The target is a DUF1905 domain-containing protein from Bacillota, and the sequence used here may be just one domain of it. The binding site spans a stretch of strands, the loops around them and parts of nearby helices. The binder is a helical miniprotein of 93 residues. Structures and binding effects alike are model predictions, so experiments could tell a different story.

Target sequence: MRINMSKEFNAVLQKLEGKMEWIVFYIPFSIEEEYRTRSRFNVQAIIDGHPFSGTLLPSKNGHYMVYNKKIKSICKKEIGDSIHVVLKPDVQERVLDIPNYILEKIRSNPIANSRFNELPYYIKREEINKIEESKKEETKIRRLEKLIQRLTNNI

Starting binder: QPPRFPPERYSEDWIREFIAEILRFIEIVDGPDAEDDLNYIAERVLRVLAGNERARREFERRLEEILKSPKRSEEQKEFVRALLRKLRRARRQ

The two are predicted to dock like this:
């Protein structure tokens, strides 16, 4: 059984080439050789001693991680700065906290349940948030029923 | 760096490549900070196309084409739908 060993390195923050102006750092070893994947790769990263969840994205120059607004707000480093990184594979599944009344309604409709589970995490979260924004129970129920209707529509 | 020329100088090819770059980052929007990352993408789009109604309409048209394409994954289409919703909300301000 392979143990999820952490990797420790320093990296320099730089602008990703392209039109989006992302700030990134590159992983100085081969993710393919180490973890046997050429695709995106979910990780836990300790950056300057602070823990984050993140995703490594592939490129011609190796895998990289986006240094997003959340990381910057905590670590306060800029383009050209060096960061200290401790990295390991993220074996935990990301869990969406769904209120039971929503979960039970979705599960009671097999088509809706299947289609909801196929949605990306951020879409699931957005739909739950829309339902929960209202303080009126009747509005929550109406929004939930509209969600079920959209999920069962074959468009 | 965004181009320093007026926004109406963005070519059709530049817009196509910009869309392709945006679609590569769909994994970021499926993470714990997905709403913030999607908001960053939407703000970037609005800034790049500011004052260029022709380019904005073309950009949205190209996104709608993605929604109709049988070659695009449902994950890509749902990202595009979310992006379009944010862009359309911003126009009402």
């Amino acid at each position: 059984m392979r143990i999820n060993m952490s990797k420790e390195f320093n990296a320099v923050l730089q602008k990703l080439e392209g039109k989006m102006e992302w700030i990134v750092f590159y992983i100085p070893f081969s993710i393919e050789e180490e973890y046997r994947t050429r695709s995106r790769f979910n990780v836990q990263a300790i950056i300057d001693g602070h823990p984050f969840s993140g995703t490594l994205l592939p490129s011609k120059n190796g895998h990289y991680m986006v240094y997003n607004k959340k990381i910057k707000s905590i670590c306060k480093k800029e383009i050209g700065d060096s960061i200290h990184v401790v990295l390991k594979p993220d074996v935990q599944e990301r869990v969406l906290d769904i209120p039971n009344y929503i979960l039970e309604k979705i599960r009671s409709n097999p088509i809706a349940n299947s289609r909801f589970n196929e949605l990306p995490y951020y879409i699931k979260r957005e739909e739950i948030n829309k339902i929960e924004e209202s303080k009126k129970e009747e509005t929550k129920i109406r929004r939930l029923e509209k969600l079920i209707q959209r999920l069962t529509n074959n468009i | 760096q965004p181009p320093r020329f007026p926004p109406e100088r963005y070519s059709e090819d530049w817009i196509r490549e910009f869309i392709a770059e945006i679609l590569r980052f769909i994994e970021i929007v499926d993470g714990p900070d997905a709403e913030d990352d999607l908001n960053y993408i939407a703000e970037r789009v609005l800034r790049v196309l500011a004052g260029n109604e022709r380019a904005r309409r073309e950009f949205e048209r190209r996104l709608e084409e993605i929604l109709k394409s049988p070659k695009r994954s449902e994950e890509q289409k749902e990202f595009v739908r979310a992006l379009l919703r944010k862009l359309r909300r911003a126009r009402r301000q």

Below, a residue given by letter and number is the target's unless it is called the binder's, and numbered positions are always the binder's. At the start, the binder's first two helices lie against the loop carrying K19, M20 and W22, with the first also reaching the strand residues L57 and V66. The binder loop between them approaches R94, K70 and P120. Each step is compared with the baseline, the best design so far.

We begin with P to R at position 2, F to L at 25 and I to F at 28. The variant underperforms badly in silico. Position 2 makes no lasting contact in either form. In the first helix, phenylalanine 25 rests against L16, M20, W22 and L57, whereas leucine only grazes M20 and Y64. Position 28 leaves W22, L57 and V66 for P58, and the binder shifts. Disruption of this hydrophobic cluster is the likely cause, though the substitutions cannot be judged separately.

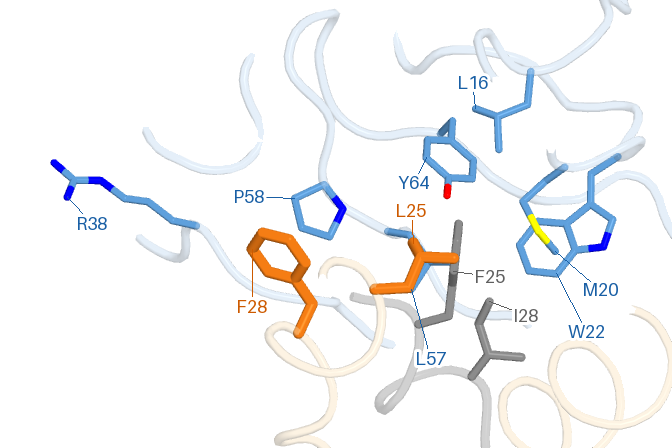
F to L at 25 and I to F at 28 near L16, M20, W22 and L57, with old side chains gray, new ones orange and target residues blue. Each close-up shows one of several predicted models, with close polar atoms joined by dashes; the text follows the consensus of the predictions, so the two can differ.

Next come P to W at position 32, E to Y at 78 and R to E at 85. The predicted effect is negative. The loop proline touches S53, but the bulkier tryptophan settles on L57, and in the shifted pose the binder's I28 loses L57 and W22. The new ring may be competing for that surface. In the fourth helix, position 78 stays on I123, and position 85 sheds its like-charge encounter with K130 without finding a partner.

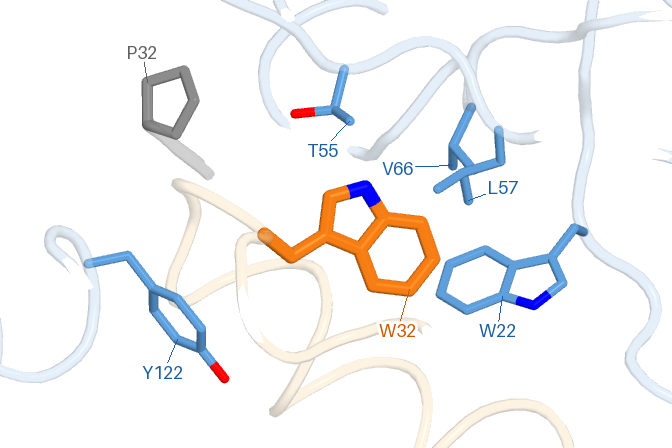
P to W at 32, overlaid near W22, T55, L57 and V66.

F to I at position 25, on its own, gives a much poorer predicted binder. No reliable bound arrangement emerges. Isoleucine is hydrophobic too, but it is shorter and branches close to the backbone, so it probably cannot fill the space the flat ring occupies among L16, M20, W22 and L57.

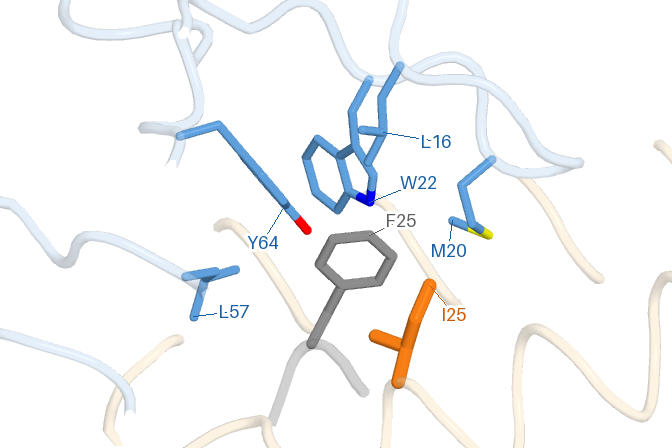
F to I at 25, overlaid near L16, M20, W22 and L57.

The next step combines P to E at position 2, E to Q at 27 and F to A at 79. Its predicted effect is strongly negative, and the binder's placement becomes uncertain. Glutamine cannot form the salt bridge that glutamate 27 makes with R40. Phenylalanine 79 only brushes Y122, but so large a side chain may also support the binder's fold. Which change matters is unresolved.

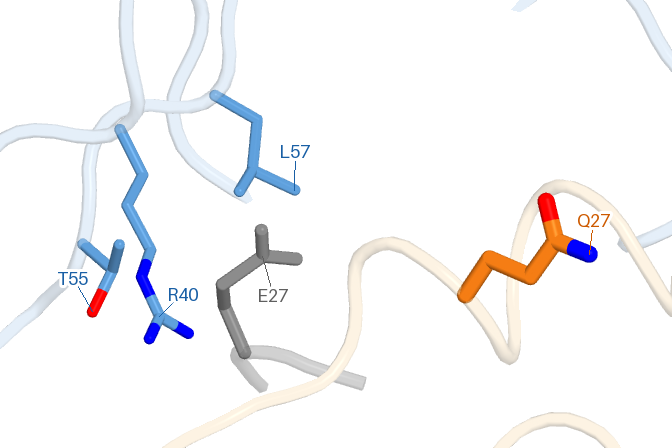
E to Q at 27, overlaid near R40, T55 and L57.

With D to E at position 30, A to Y at 34 and R to K at 44, the design underperforms by a wide margin in silico. In the baseline, position 30 hydrogen-bonds to R94 and the Y121 backbone, alanine 34 sits against Y122, and arginine 44 pairs with the target's E21. A tyrosine might crowd the alanine's spot, but without a trustworthy complex this remains a guess.

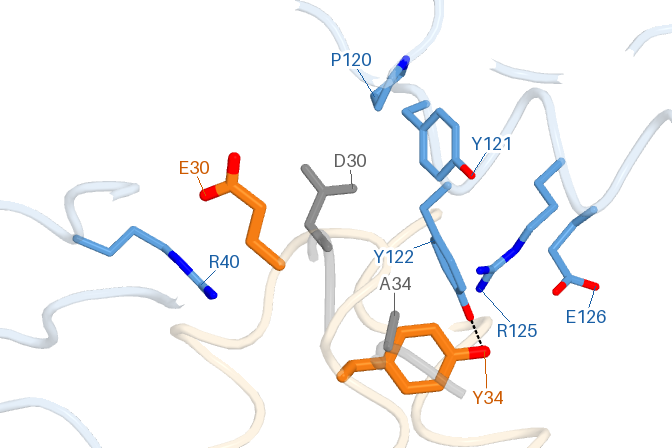
D to E at 30 and A to Y at 34, near R40, P120, Y121 and Y122.

Now take W to F at position 14, D to R at 30 and R to K at 44. This is a better predicted binder, and it becomes the baseline. The smaller ring at 14 still lies on K19. Lysine 44 keeps M20 and the salt bridge to the target's E21, though not the hydrogen bond to the K19 backbone. Arginine 30 gives up the aspartate's contacts with R94, P120 and Y121 and gains no stable ones. The contacts do not explain the improvement, but they suggest that this loop's hold near P120 is dispensable.

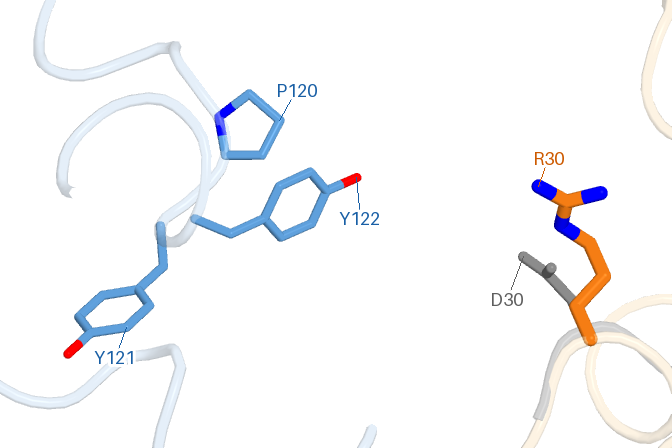
D to R at 30, near P120, Y121 and Y122.

K to I at position 44 has a strongly negative predicted effect, leaving no dependable pose. Both arginine and lysine can extend from the second helix along M20 and offer a positive tip to the target's E21. Isoleucine has neither the reach nor the polar end, which plausibly accounts for the loss.

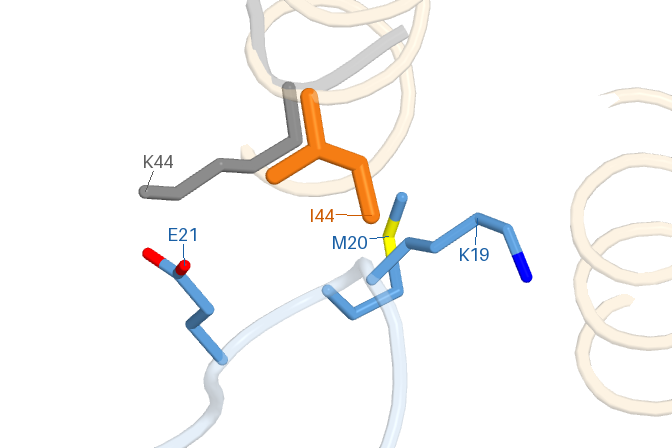
K to I at 44, overlaid near the target's K19, M20 and E21.

F to Y at position 25, P to M at 32 and D to G at 33 together make a far poorer predicted binder. The complex is too uncertain to read new contacts from. Tyrosine would bring a hydroxyl into a hydrophobic cluster, while glycine removes the aspartate's hydrogen bond to N68 and salt bridge to K70. Losing proline and adding glycine may also loosen the loop.

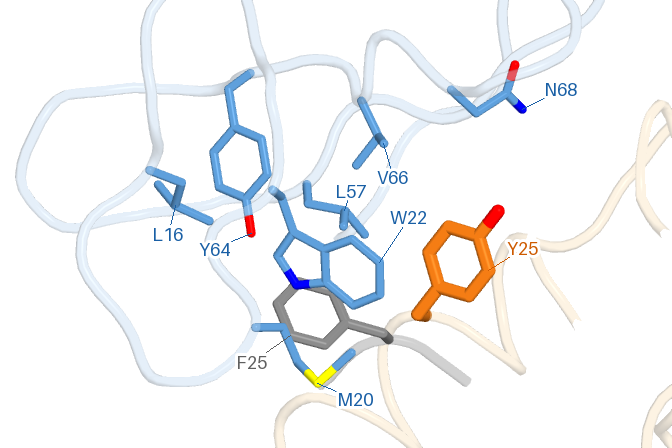
F to Y at 25, near L16, M20, W22, L57 and Y64.

The following step brings R to Y at position 24, D to R at 33 and V to T at 45. It underperforms severely in silico, again without a settled pose. Positions 24 and 45 only skim L57 and M20, respectively. The charge reversal at 33 is the natural suspect, since it would put a positive group beside K70, but it is not tested alone.

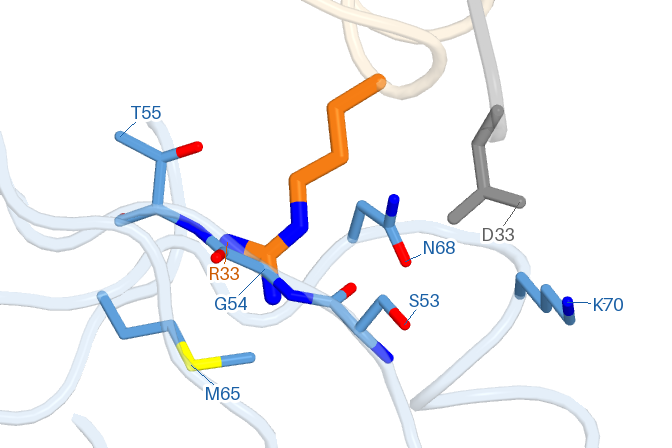
D to R at 33, overlaid near S53, N68 and K70.

For D to E at position 37, the predicted effect is large and negative. This second-helix residue keeps its hydrogen bond to N68 but loses W22. The binder shifts, taking its F25 off M20 and its I28 off L57. Perhaps a carboxylate held one carbon farther out can be accommodated only at the expense of neighboring packing.

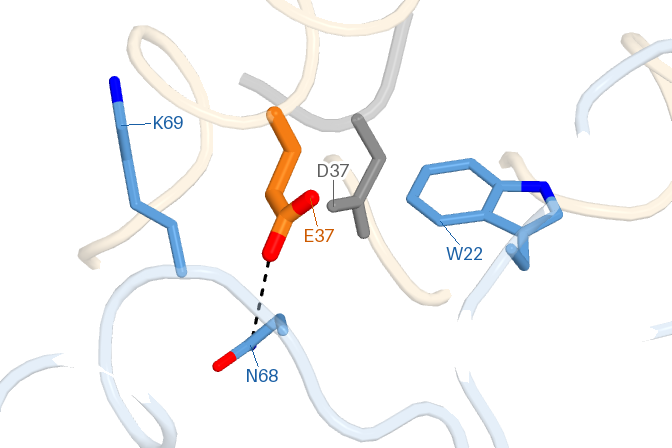
D to E at 37, near W22, N68 and K69.

Y to E at position 40 outperforms the baseline in silico and is carried forward. The tyrosine touches W22 and hydrogen-bonds to the backbone of the target's M20 and E21. Glutamate keeps W22 but also meets N68 and K69, hydrogen-bonding to the K69 backbone. Nearby, the binder's E43 gains a salt bridge with K69, and its K44 takes up a hydrogen bond to the M20 backbone. An acidic group seems to suit this lysine-bearing edge well enough to offset some lost packing on M20.

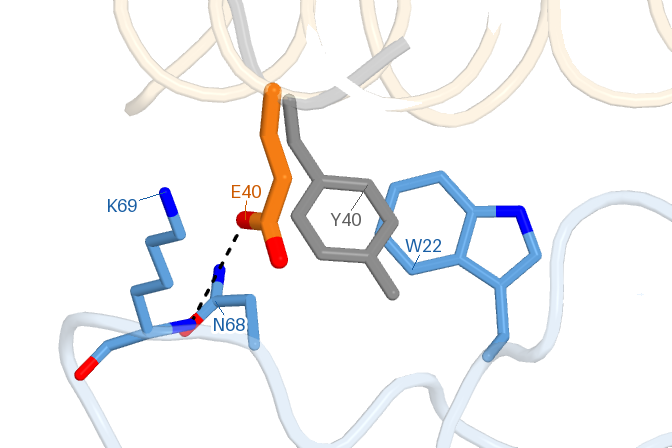
Y to E at 40, overlaid near W22, N68 and K69.

Next are F to L at position 18, R to A at 30 and D to E at 33. The result is a much poorer predicted binder. Locally, little changes: leucine still meets K19 and M20, alanine touches R40 without the arginine's like charge, and glutamate keeps the K70 salt bridge, though with less packing. Elsewhere the binder's I28 loses W22. These contacts offer no clear reason for so large a drop.

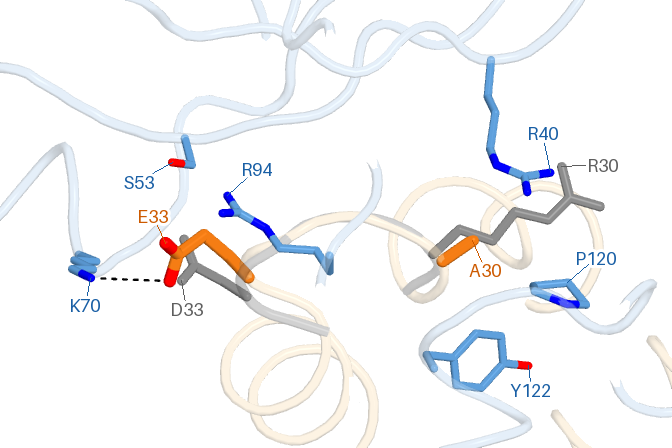
R to A at 30 and D to E at 33, near R40, S53 and K70.

Combining E to Y at position 21, K to F at 44 and R to E at 47 has a strongly negative predicted effect. No credible pose remains. The binder's E21 hydrogen-bonds to the backbone of K19 and M20, and its K44 to that of M20, while position 47 is peripheral. Aromatic rings probably cannot reproduce this polar grip on the loop.

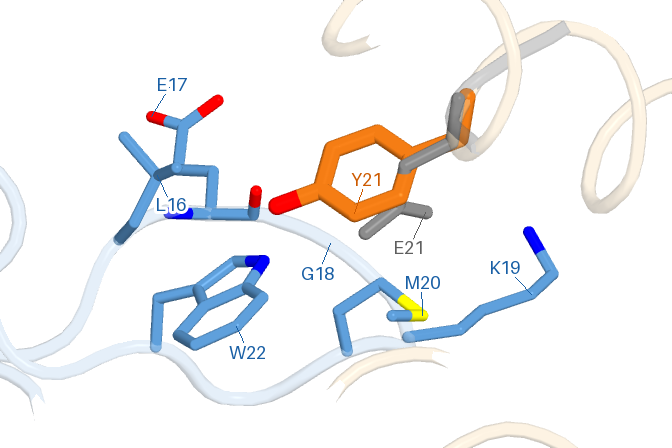
E to Y at 21, overlaid near G18, K19, M20 and W22.

E to D at position 21, E to N at 27 and P to L at 32 yield a design that underperforms heavily in silico. Aspartate keeps the backbone hydrogen bonds but no longer lies against M20. Asparagine trades the R40 salt bridge for a hydrogen bond and loses L57. Position 32 leaves S53, and its backbone bonds to R125. The shorter side chains may cost useful packing, although the loop change could matter as much.

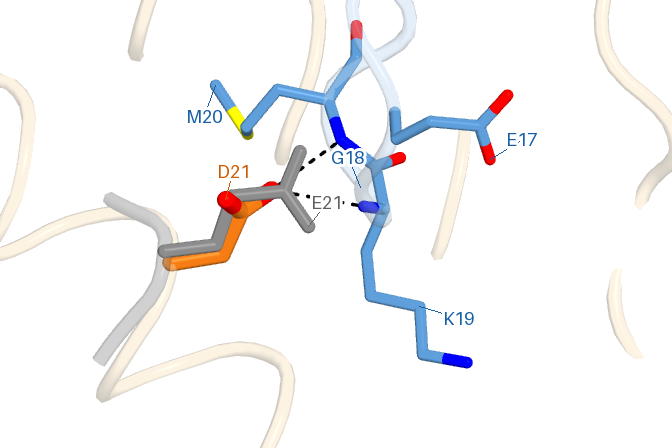
E to D at 21, near the target's E17, G18, K19 and M20.

F to I at position 25, tried on the present baseline, is again a far poorer predicted binder. This time a pose is available: phenylalanine touches L16 and W22, isoleucine only W22, and the binder's I41 comes off M20. That supports the inference that this position needs the ring's reach.

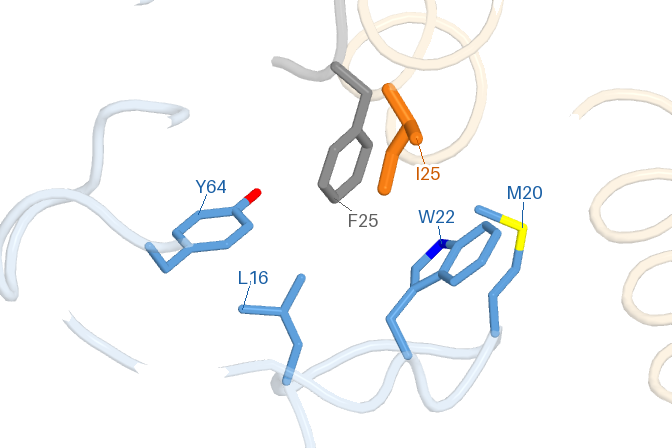
F to I at 25, near L16, M20, W22 and Y64.

The predicted effect of G to E at position 31 is sharply negative. The loop glycine hardly meets R94, and glutamate finds no partner. Yet the binder moves, its E27 losing R40 and L57 and its I28 losing W22. Glycine permits backbone angles that other residues resist, so it may be shaping the turn between the helices.

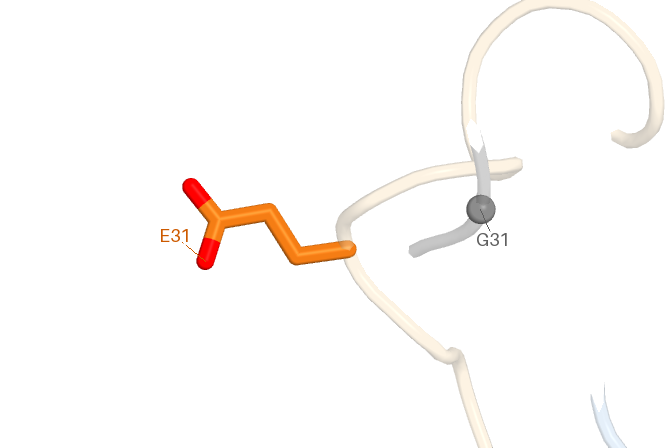
G to E at 31, with the old binder overlaid on the new pose.

With F to L at position 18, E to Q at 27 and D to M at 37, the design outperforms the baseline in silico and replaces it. Leucine retains K19 and M20. Glutamine gives up the R40 salt bridge but forms hydrogen bonds involving the backbones at that contact and lies against R40 and P58. Methionine exchanges a hydrogen bond to N68 for packing on W22, V66 and N68. Its flexible, uncharged chain may fit where glutamate fared poorly, though no substitution can claim the gain alone. The changes at 18 and 27 each appeared earlier in a losing combination, so context matters.

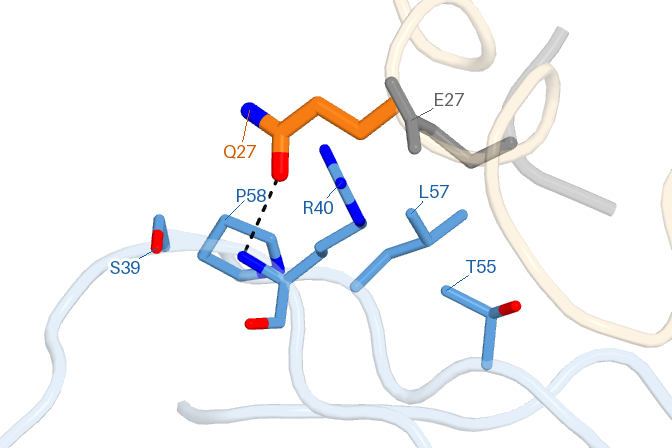
E to Q at 27, near R40, T55, L57 and P58.

This design is the best overall, a far better predicted binder than the start, with a confidently modelled interface. It carries the binder residues F14, L18, Q27, R30, M37, E40 and K44.

Final binder: QPPRFPPERYSEDFIRELIAEILRFIQIVRGPDAEDMLNEIAEKVLRVLAGNERARREFERRLEEILKSPKRSEEQKEFVRALLRKLRRARRQ

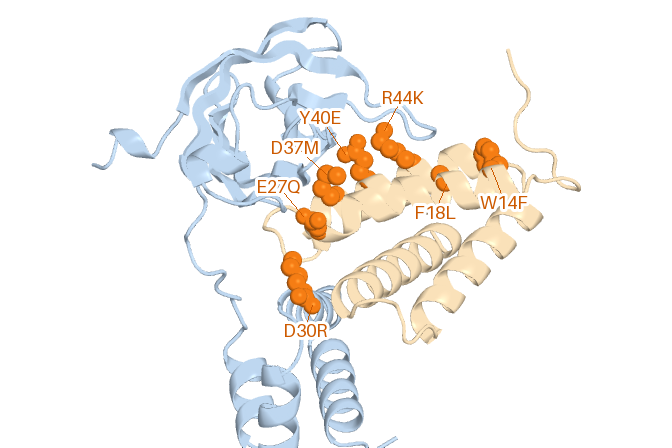
The final complex, with the target pale blue, the binder pale orange and side chains that differ from the start as orange spheres.

For this target, the predictions favor a hydrophobic center over W22, L57 and V66: phenylalanine at position 25, supported by isoleucine at 28 and 41 and methionine at 37. Along K19 and M20, they favor nonpolar side chains at 14, 18 and 22, with glutamate at 21 and a long, basic residue at 44 bonding to the loop's backbone. Acidic residues at 36, 40 and 43 suit the edge bearing K69 and K70, and glutamine at 27 can engage R40.

The predictions argue most clearly against isoleucine at 25 or 44, glutamate at 37, and glutamate in place of the glycine at 31. They also lean toward keeping proline at 32 and aspartate at 33, although replacements there, as at 21 and 28, were only ever tried alongside other substitutions.